Substitutions in a minibinder directed at T cell receptor alpha variable 8-3

The target was T cell receptor alpha variable 8-3 from Eutheria, a variable segment of the receptor's alpha chain. The site consisted mainly of beta strands and adjoining loops. Structures and binding outcomes alike were predictions, unsupported by any experimental measurement.

Target sequence: MLLELIPLLGIHFVLRTARAQSVTQPDIHITVSEGASLELRCNYSYGATPYLFWYVQSPGQGLQLLLKYFSGDTLVQGIKGFEAEFKRSQSSFNLRKPSVHWSDAAEYFCAVG

Starting binder sequence: MAEEYRRALLEAMGLPPDAVVYMQSVEAREDGTLVARPEKPMTDEELAEVFRRNAPYFRPAAQ

Modelled complex:
């Protein structure tokens, strides 16, 4: 059973083709050329005291911590040239890499706790 | 059970047991571009699968 939440802020156009609806929606995706800047969004809905994390898992490898935020400087530098900025007013912790390489194809995980 | 695996994953990642995890895949295309799909919150079943595929990396010190 496929149930989706539409975030109240910023993303009303994403109707999962939840299997209970016949509405076809285009996939919302971001395309970047190798060497260009990549930005992955993390907009969370909760967090009076958020602990924020980005992990990556490339094919054939385990999960690897890229960076984390608990307090202090809101611009966080991570490994592999990644950085992220915590923006409390936007409830966001977007991950950015200035010059992406094809080997950055992977699954990325934003954890909020 | 998926809940047990989810808790184990979060603990192995050093996260609180009530953390919410969002996933976003980035795929390389043949034309040299990278495509990032929209992020989504993960279900317990999806987190359990992440735990299962990562179990060899998490447990060597805990065994």
């Amino acid at each position: 059973m496929l149930l989706e939440l539409i975030p109240l802020l910023g993303i009303h156009f994403v109707l999962r083709t939840a299997r209970a609806q016949s509405v076809t929606q285009p996939d919302i995706h971001i395309t970047v050329s190798e060497g260009a800047s990549l930005e992955l969004r993390c907009n969370y809905s909760y967090g009076a005291t958020p602990y924020l994390f980005w992990y990556v898992q490339s094919p054939g490898q385990g999960l690897q911590l890229l960076l984390k935020y608990f307090s202090g400087d809101t611009l966080v530098q991570g490994i592999k040239g990644f950085e992220a900025e915590f923006k409390r007013s936007q409830s966001s912790f977007n991950l950015r890499k200035p010059s992406v390489h094809w080997s950055d194809a992977a699954e990325y995980f934003c954890a909020v706790g | 059970m998926a809940e047990e695996y989810r808790r184990a994953l979060l603990e192995a990642m050093g996260l609180p047991p009530d953390a919410v995890v969002y996933m976003q895949s980035v795929e390389a295309r043949e034309d040299g571009t990278l495509v990032a799909r929209p992020e989504k919150p993960m279900t317990d079943e999806e987190l359990a699968e992440v735990f299962r595929r990562n179990a060899p990396y998490f447990r060597p010190a805990a065994q």

In the starting model, the binder's first strand paired with target A106 to V112, and its second with target I30 to E34. Two helices covered target Y55, Q57, L63, E107 and F109. Each variant was compared with the template, the best design up to that point. Residues belong to the binder unless marked as the target's.

Variant 1, P41E, was favored by the calculation and became the template. Neither side chain at this loop position made a lasting target contact. Elsewhere, M23 gained packing against target E107, and R37 lost its salt bridge to target D27. These contacts did not clearly explain the gain.

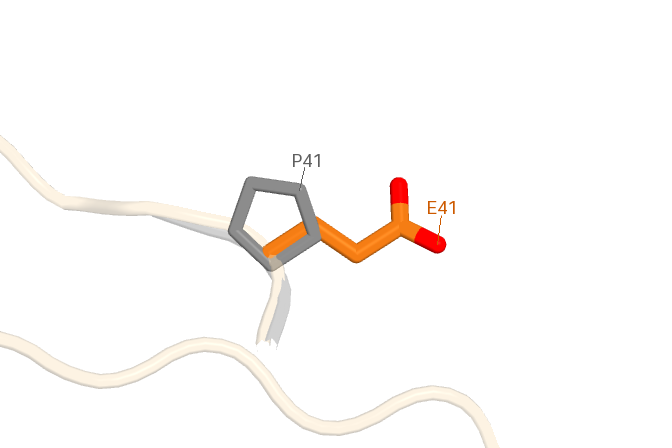
P41E, with no target residue near enough to draw; close-ups show old side chains in gray, new ones in orange and target residues in blue. In every panel, a dashed line is a polar contact in that particular model; some don't hold up in repeat predictions, and the text doesn't count them.

Variant 2 combined A28P, E39A and P60R, and its predicted binding was stronger. In the first strand, P28 rested against target A105, which alanine had only grazed. Loop residue 39 lost a hydrogen bond to the backbone of target N43, and position 60 remained unengaged. The proline's added nonpolar surface may have helped, but its effect was not isolated. All three substitutions were kept.

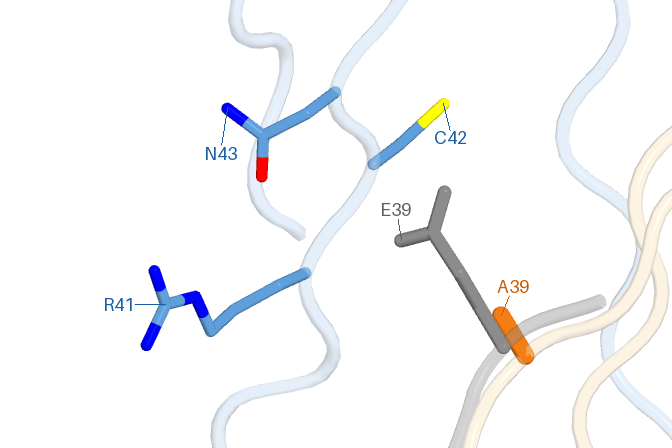
E39A beside target R41, C42 and N43.

Variant 3, L15Y with P38F, was strongly disfavored by the calculation and discarded. Loop residue Y15 added target Y55 to its existing partners, target F53 and A111. In the second strand, F38 gained a backbone hydrogen bond with target I28 but left target D27. Either ring may have fitted poorly despite the new contacts.

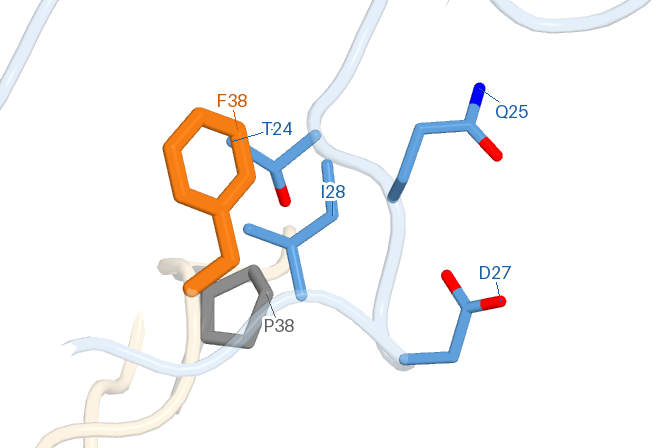
P38F with target T24, Q25, D27 and I28.

For variant 4, carrying Y22D, S25Y, M42Q and R53L, predicted binding was much weaker, and the template stood. The binder shifted on the target. D22 kept its backbone bond to target C110, and Y25 lay against target A106 and E107. However, Q42 lost methionine's packing on target F109, and L53 could replace neither arginine's hydrogen bond to target Q57 nor its salt bridge to target E107. Both nonpolar and polar matches thus appeared to suffer.

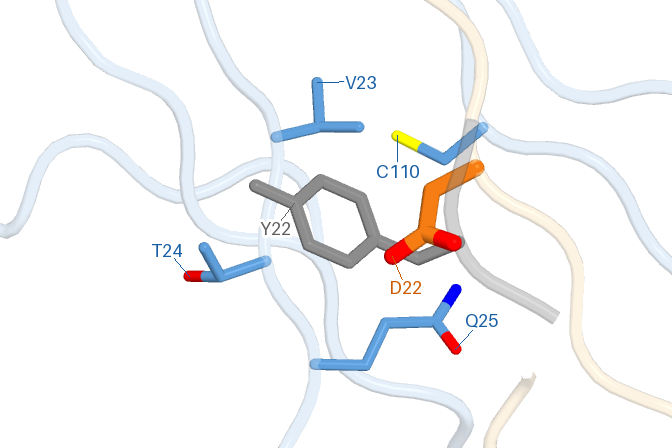
Y22D near target V23, T24, Q25 and C110, with the old binder overlaid on the new pose.

Variant 5 introduced L15P, V21R, L34F and Y57L, and was dropped for much weaker predicted binding. In the template, L15 touched target F53 and A111, V21 target F109, L34 target V100 and A105, and Y57 target G60 to G62. The variant could not be placed reliably, so its contacts were unknown. A charge beside target F109 or crowding at position 34 were possible causes.

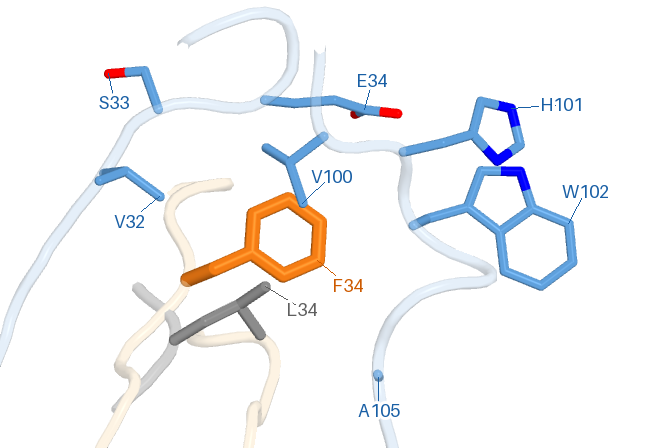
L34F with target V32 to E34, V100 to W102 and A105.

The calculation favored variant 6, M13L with Q24A, which became the template. In the first helix, L13 preserved methionine's contacts with target Y55 and L63. A24 retained its backbone bond to target Y108 and packing on target L40, and also met target W54. Nearby, Y22 gained packing against target C42, Y44 and C110. Removing the long polar glutamine may have let the first strand settle more closely.

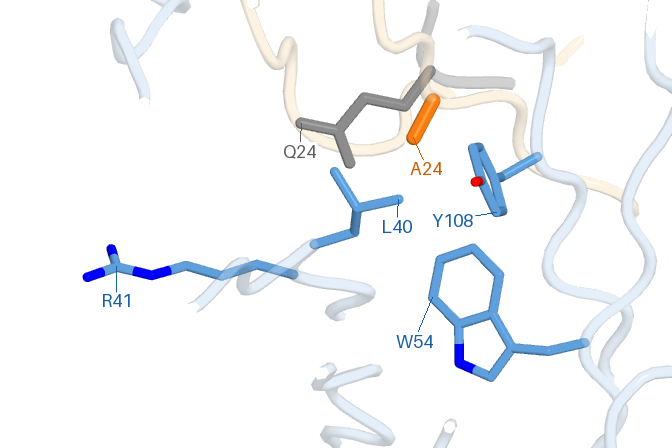
Q24A among target L40, R41, W54 and Y108.

Variant 7, comprising V21M, R29N, R53N and N54Y, had weaker predicted binding and was set aside. M21 still lay on target F109, and position 29 stayed marginal. In the second helix, N53 lost arginine's bonds to target Q57 and E107, while Y54 kept a hydrogen bond to target Q57 but left target L63. Thinning this polar network plausibly contributed.

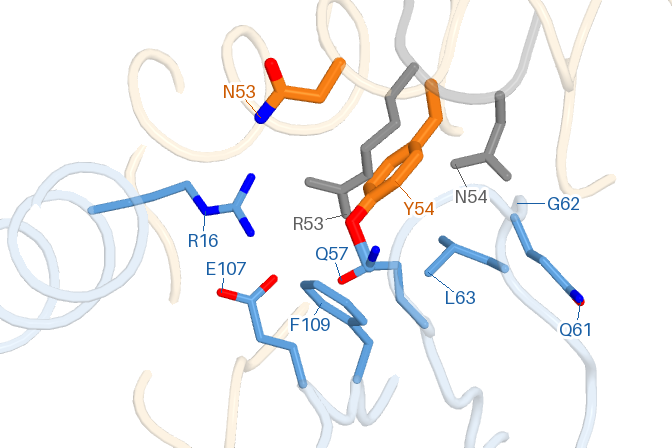
N54Y and R53N with target residues including Q57, L63, E107 and F109.

Variant 8 brought A2S, L13M, A24T and V50R, and was favored by the calculation. Position 2 stayed off the interface, and T24 kept the backbone bond to target Y108 while losing alanine's packing. In the second helix, R50 traded valine's contact with target F109 for a salt bridge to target E107, which also accepted a hydrogen bond from S25. L9 and the restored M13 now covered target F109. Complementing the acidic side chain while keeping the aromatic one covered may explain the gain. All four substitutions entered the template.

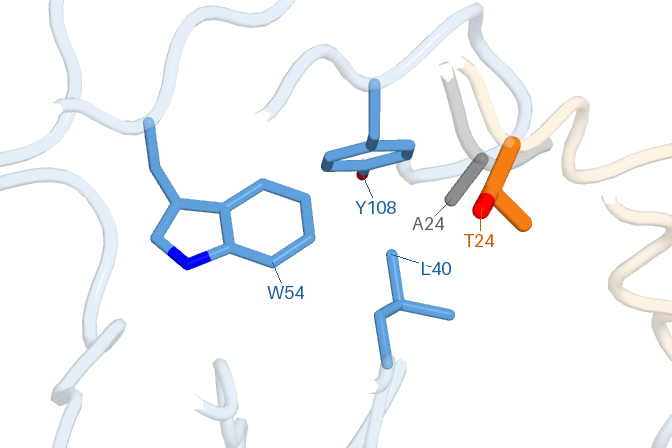
A24T beside target L40, W54 and Y108.

With A36L, K40N, E41L and Y57E, variant 9 left predicted binding about the same and was not adopted. In the second strand, L36 kept its backbone pairing and added packing against target I30, L38 and L40. N40 remained unengaged, L41 lost contact with target I28, and E57 only skimmed target G60 and Q61, where tyrosine had rested. Gains and losses may have cancelled.

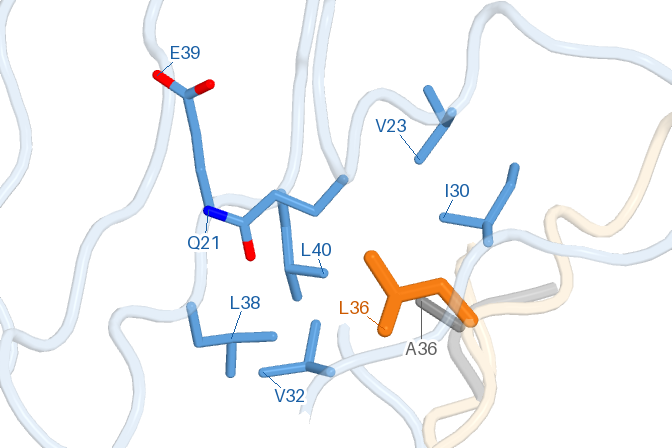
A36L with target residues including I30, V32, L38 and L40.

Variant 10, A19P alone, was strongly disfavored by the calculation and rejected. This loop position only brushed target V112 in either form. Farther away, L9 and M13 both left target F109, although M13 and L15 gained contacts with target Y55. Proline's restricted backbone, just before the first strand, may have changed how the first helix was seated.

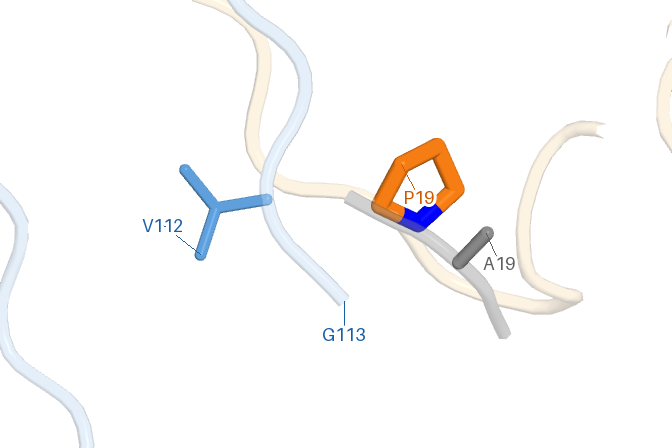
A19P near target V112 and G113.

Variant 11, Y57F, was neutral in the calculation, leaving the template in place. Phenylalanine lay against target G60 and Q61 as tyrosine had, suggesting that the hydroxyl contributed little.

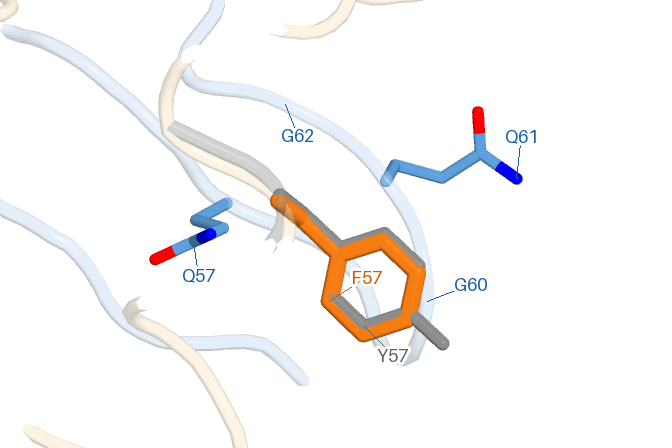
Y57F with target Q57, G60, Q61 and G62.

In variant 12, V20N made little difference to predicted binding and was not retained. Both residues paired with target V112 through the backbone, which probably explained the tolerance of a polar side chain.

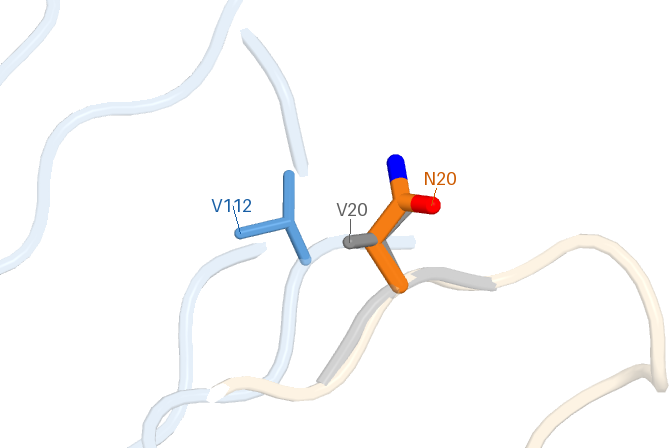
V20N opposite target V112.

Variant 13 joined Y22A, T24A and N54Q, giving much weaker predicted binding and no new template. Backbone pairing survived at both strand positions, but A22 lost the ring's packing on target C42 and C110, and Q54 lost the hydrogen bond to target Q57. L9 and M13 also left target F109. Because A24 had appeared in an earlier template, the other two substitutions were likelier causes.

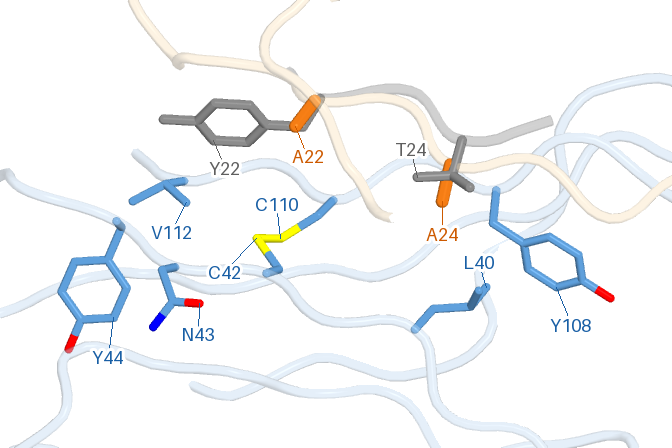
Y22A and T24A with target residues including L40, C42, Y108 and C110.

Variant 14, with L15M, S25A, R53Q and Y57E, roughly matched the template in the calculation and did not replace it. M15 kept contact with target F53 and added target A111, while E57 loosened its hold on the target loop. A25 and Q53 gave up their polar bonds to target E107. R50, absent when R53 was previously replaced, may have made those bonds dispensable.

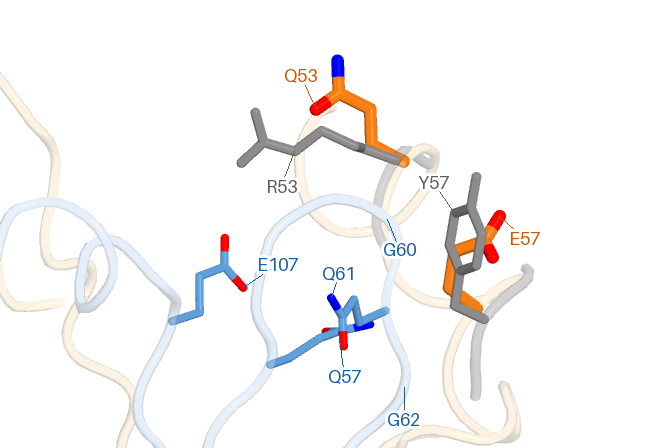
Y57E and R53Q near target Q57, G60 to G62 and E107.

Variant 15, carrying L9I, Y22F and P28T, was strongly disfavored by the calculation and discarded. I9 lost leucine's contacts with target L63 and F109, and T28 only grazed target A105. F22 kept its backbone bond, but its packing moved from target C42 and C110 to target S22 and V112. Even modest changes in shape seemed able to disturb these nonpolar contacts, though none was tested alone.

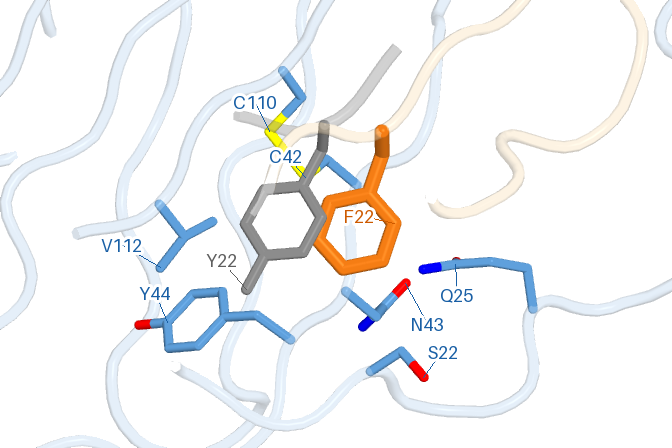
Y22F with target residues including S22, C42, C110 and V112.

For variant 16, R7E, S25F and A36Y, predicted binding was much weaker, and the template was retained. Position 7 made no lasting contact in either form. F25 replaced serine's hydrogen bond to target E107 with packing, while Y36 spread across target I30, V32 and L38 to L40 and bonded to the backbone of target E39. A nonpolar ring beside a carboxylate, or excess bulk at position 36, may have outweighed these additions.

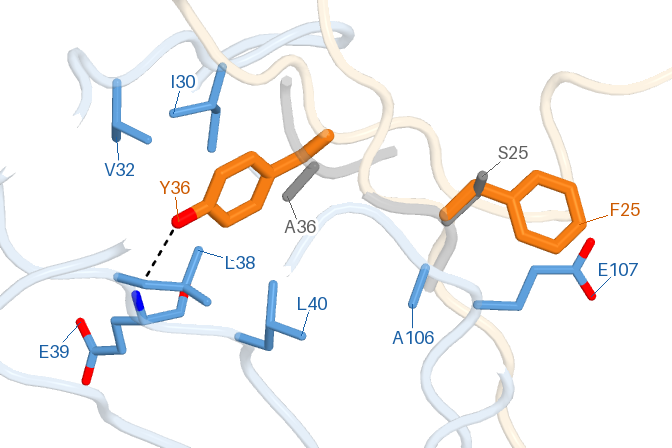
A36Y and S25F with target I30, V32, L38 to L40, A106 and E107.

The best design overall was variant 8, with far stronger predicted binding than the start. It carried A2S, Q24T, A28P, E39A, P41E, V50R and P60R.

Final binder sequence: MSEEYRRALLEAMGLPPDAVVYMTSVEPREDGTLVARPAKEMTDEELAERFRRNAPYFRRAAQ

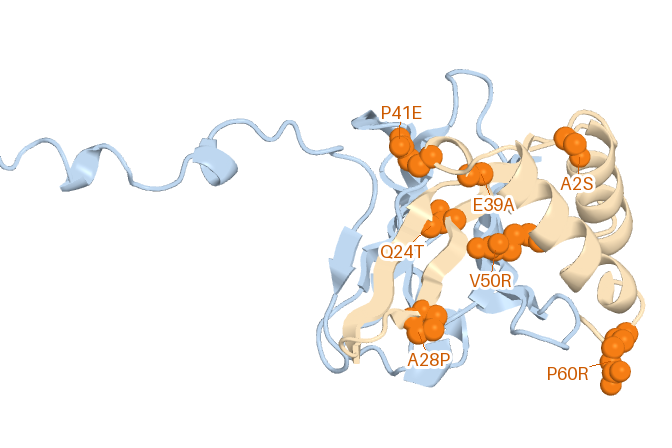
The final complex, with the target in pale blue, the binder in pale orange and side chains differing from the start as orange spheres.

Taken together, the predictions favored a binder whose backbone paired with both target strand edges, through positions 20, 22, 24 and 26 on one side and 34 and 36 on the other. They favored tyrosine at 22 against target C42 and C110, a small residue at 24, and nonpolar cover from L9, M13, V21 and M23 over target F109, with V26, P28 and L34 around target A105 and V100. Arginine near target E107 and asparagine at 54 beside target Q57 supplied the polar complement. Asparagine at 20, methionine at 15, leucine at 36 and phenylalanine or glutamate at 57 appeared tolerable. The predictions argued directly against proline at 19. Less certainly, because the substitutions came in groups, they argued against replacing L9, Y22 or N54, or adding aromatic bulk at 15, 25, 34, 36 or 38.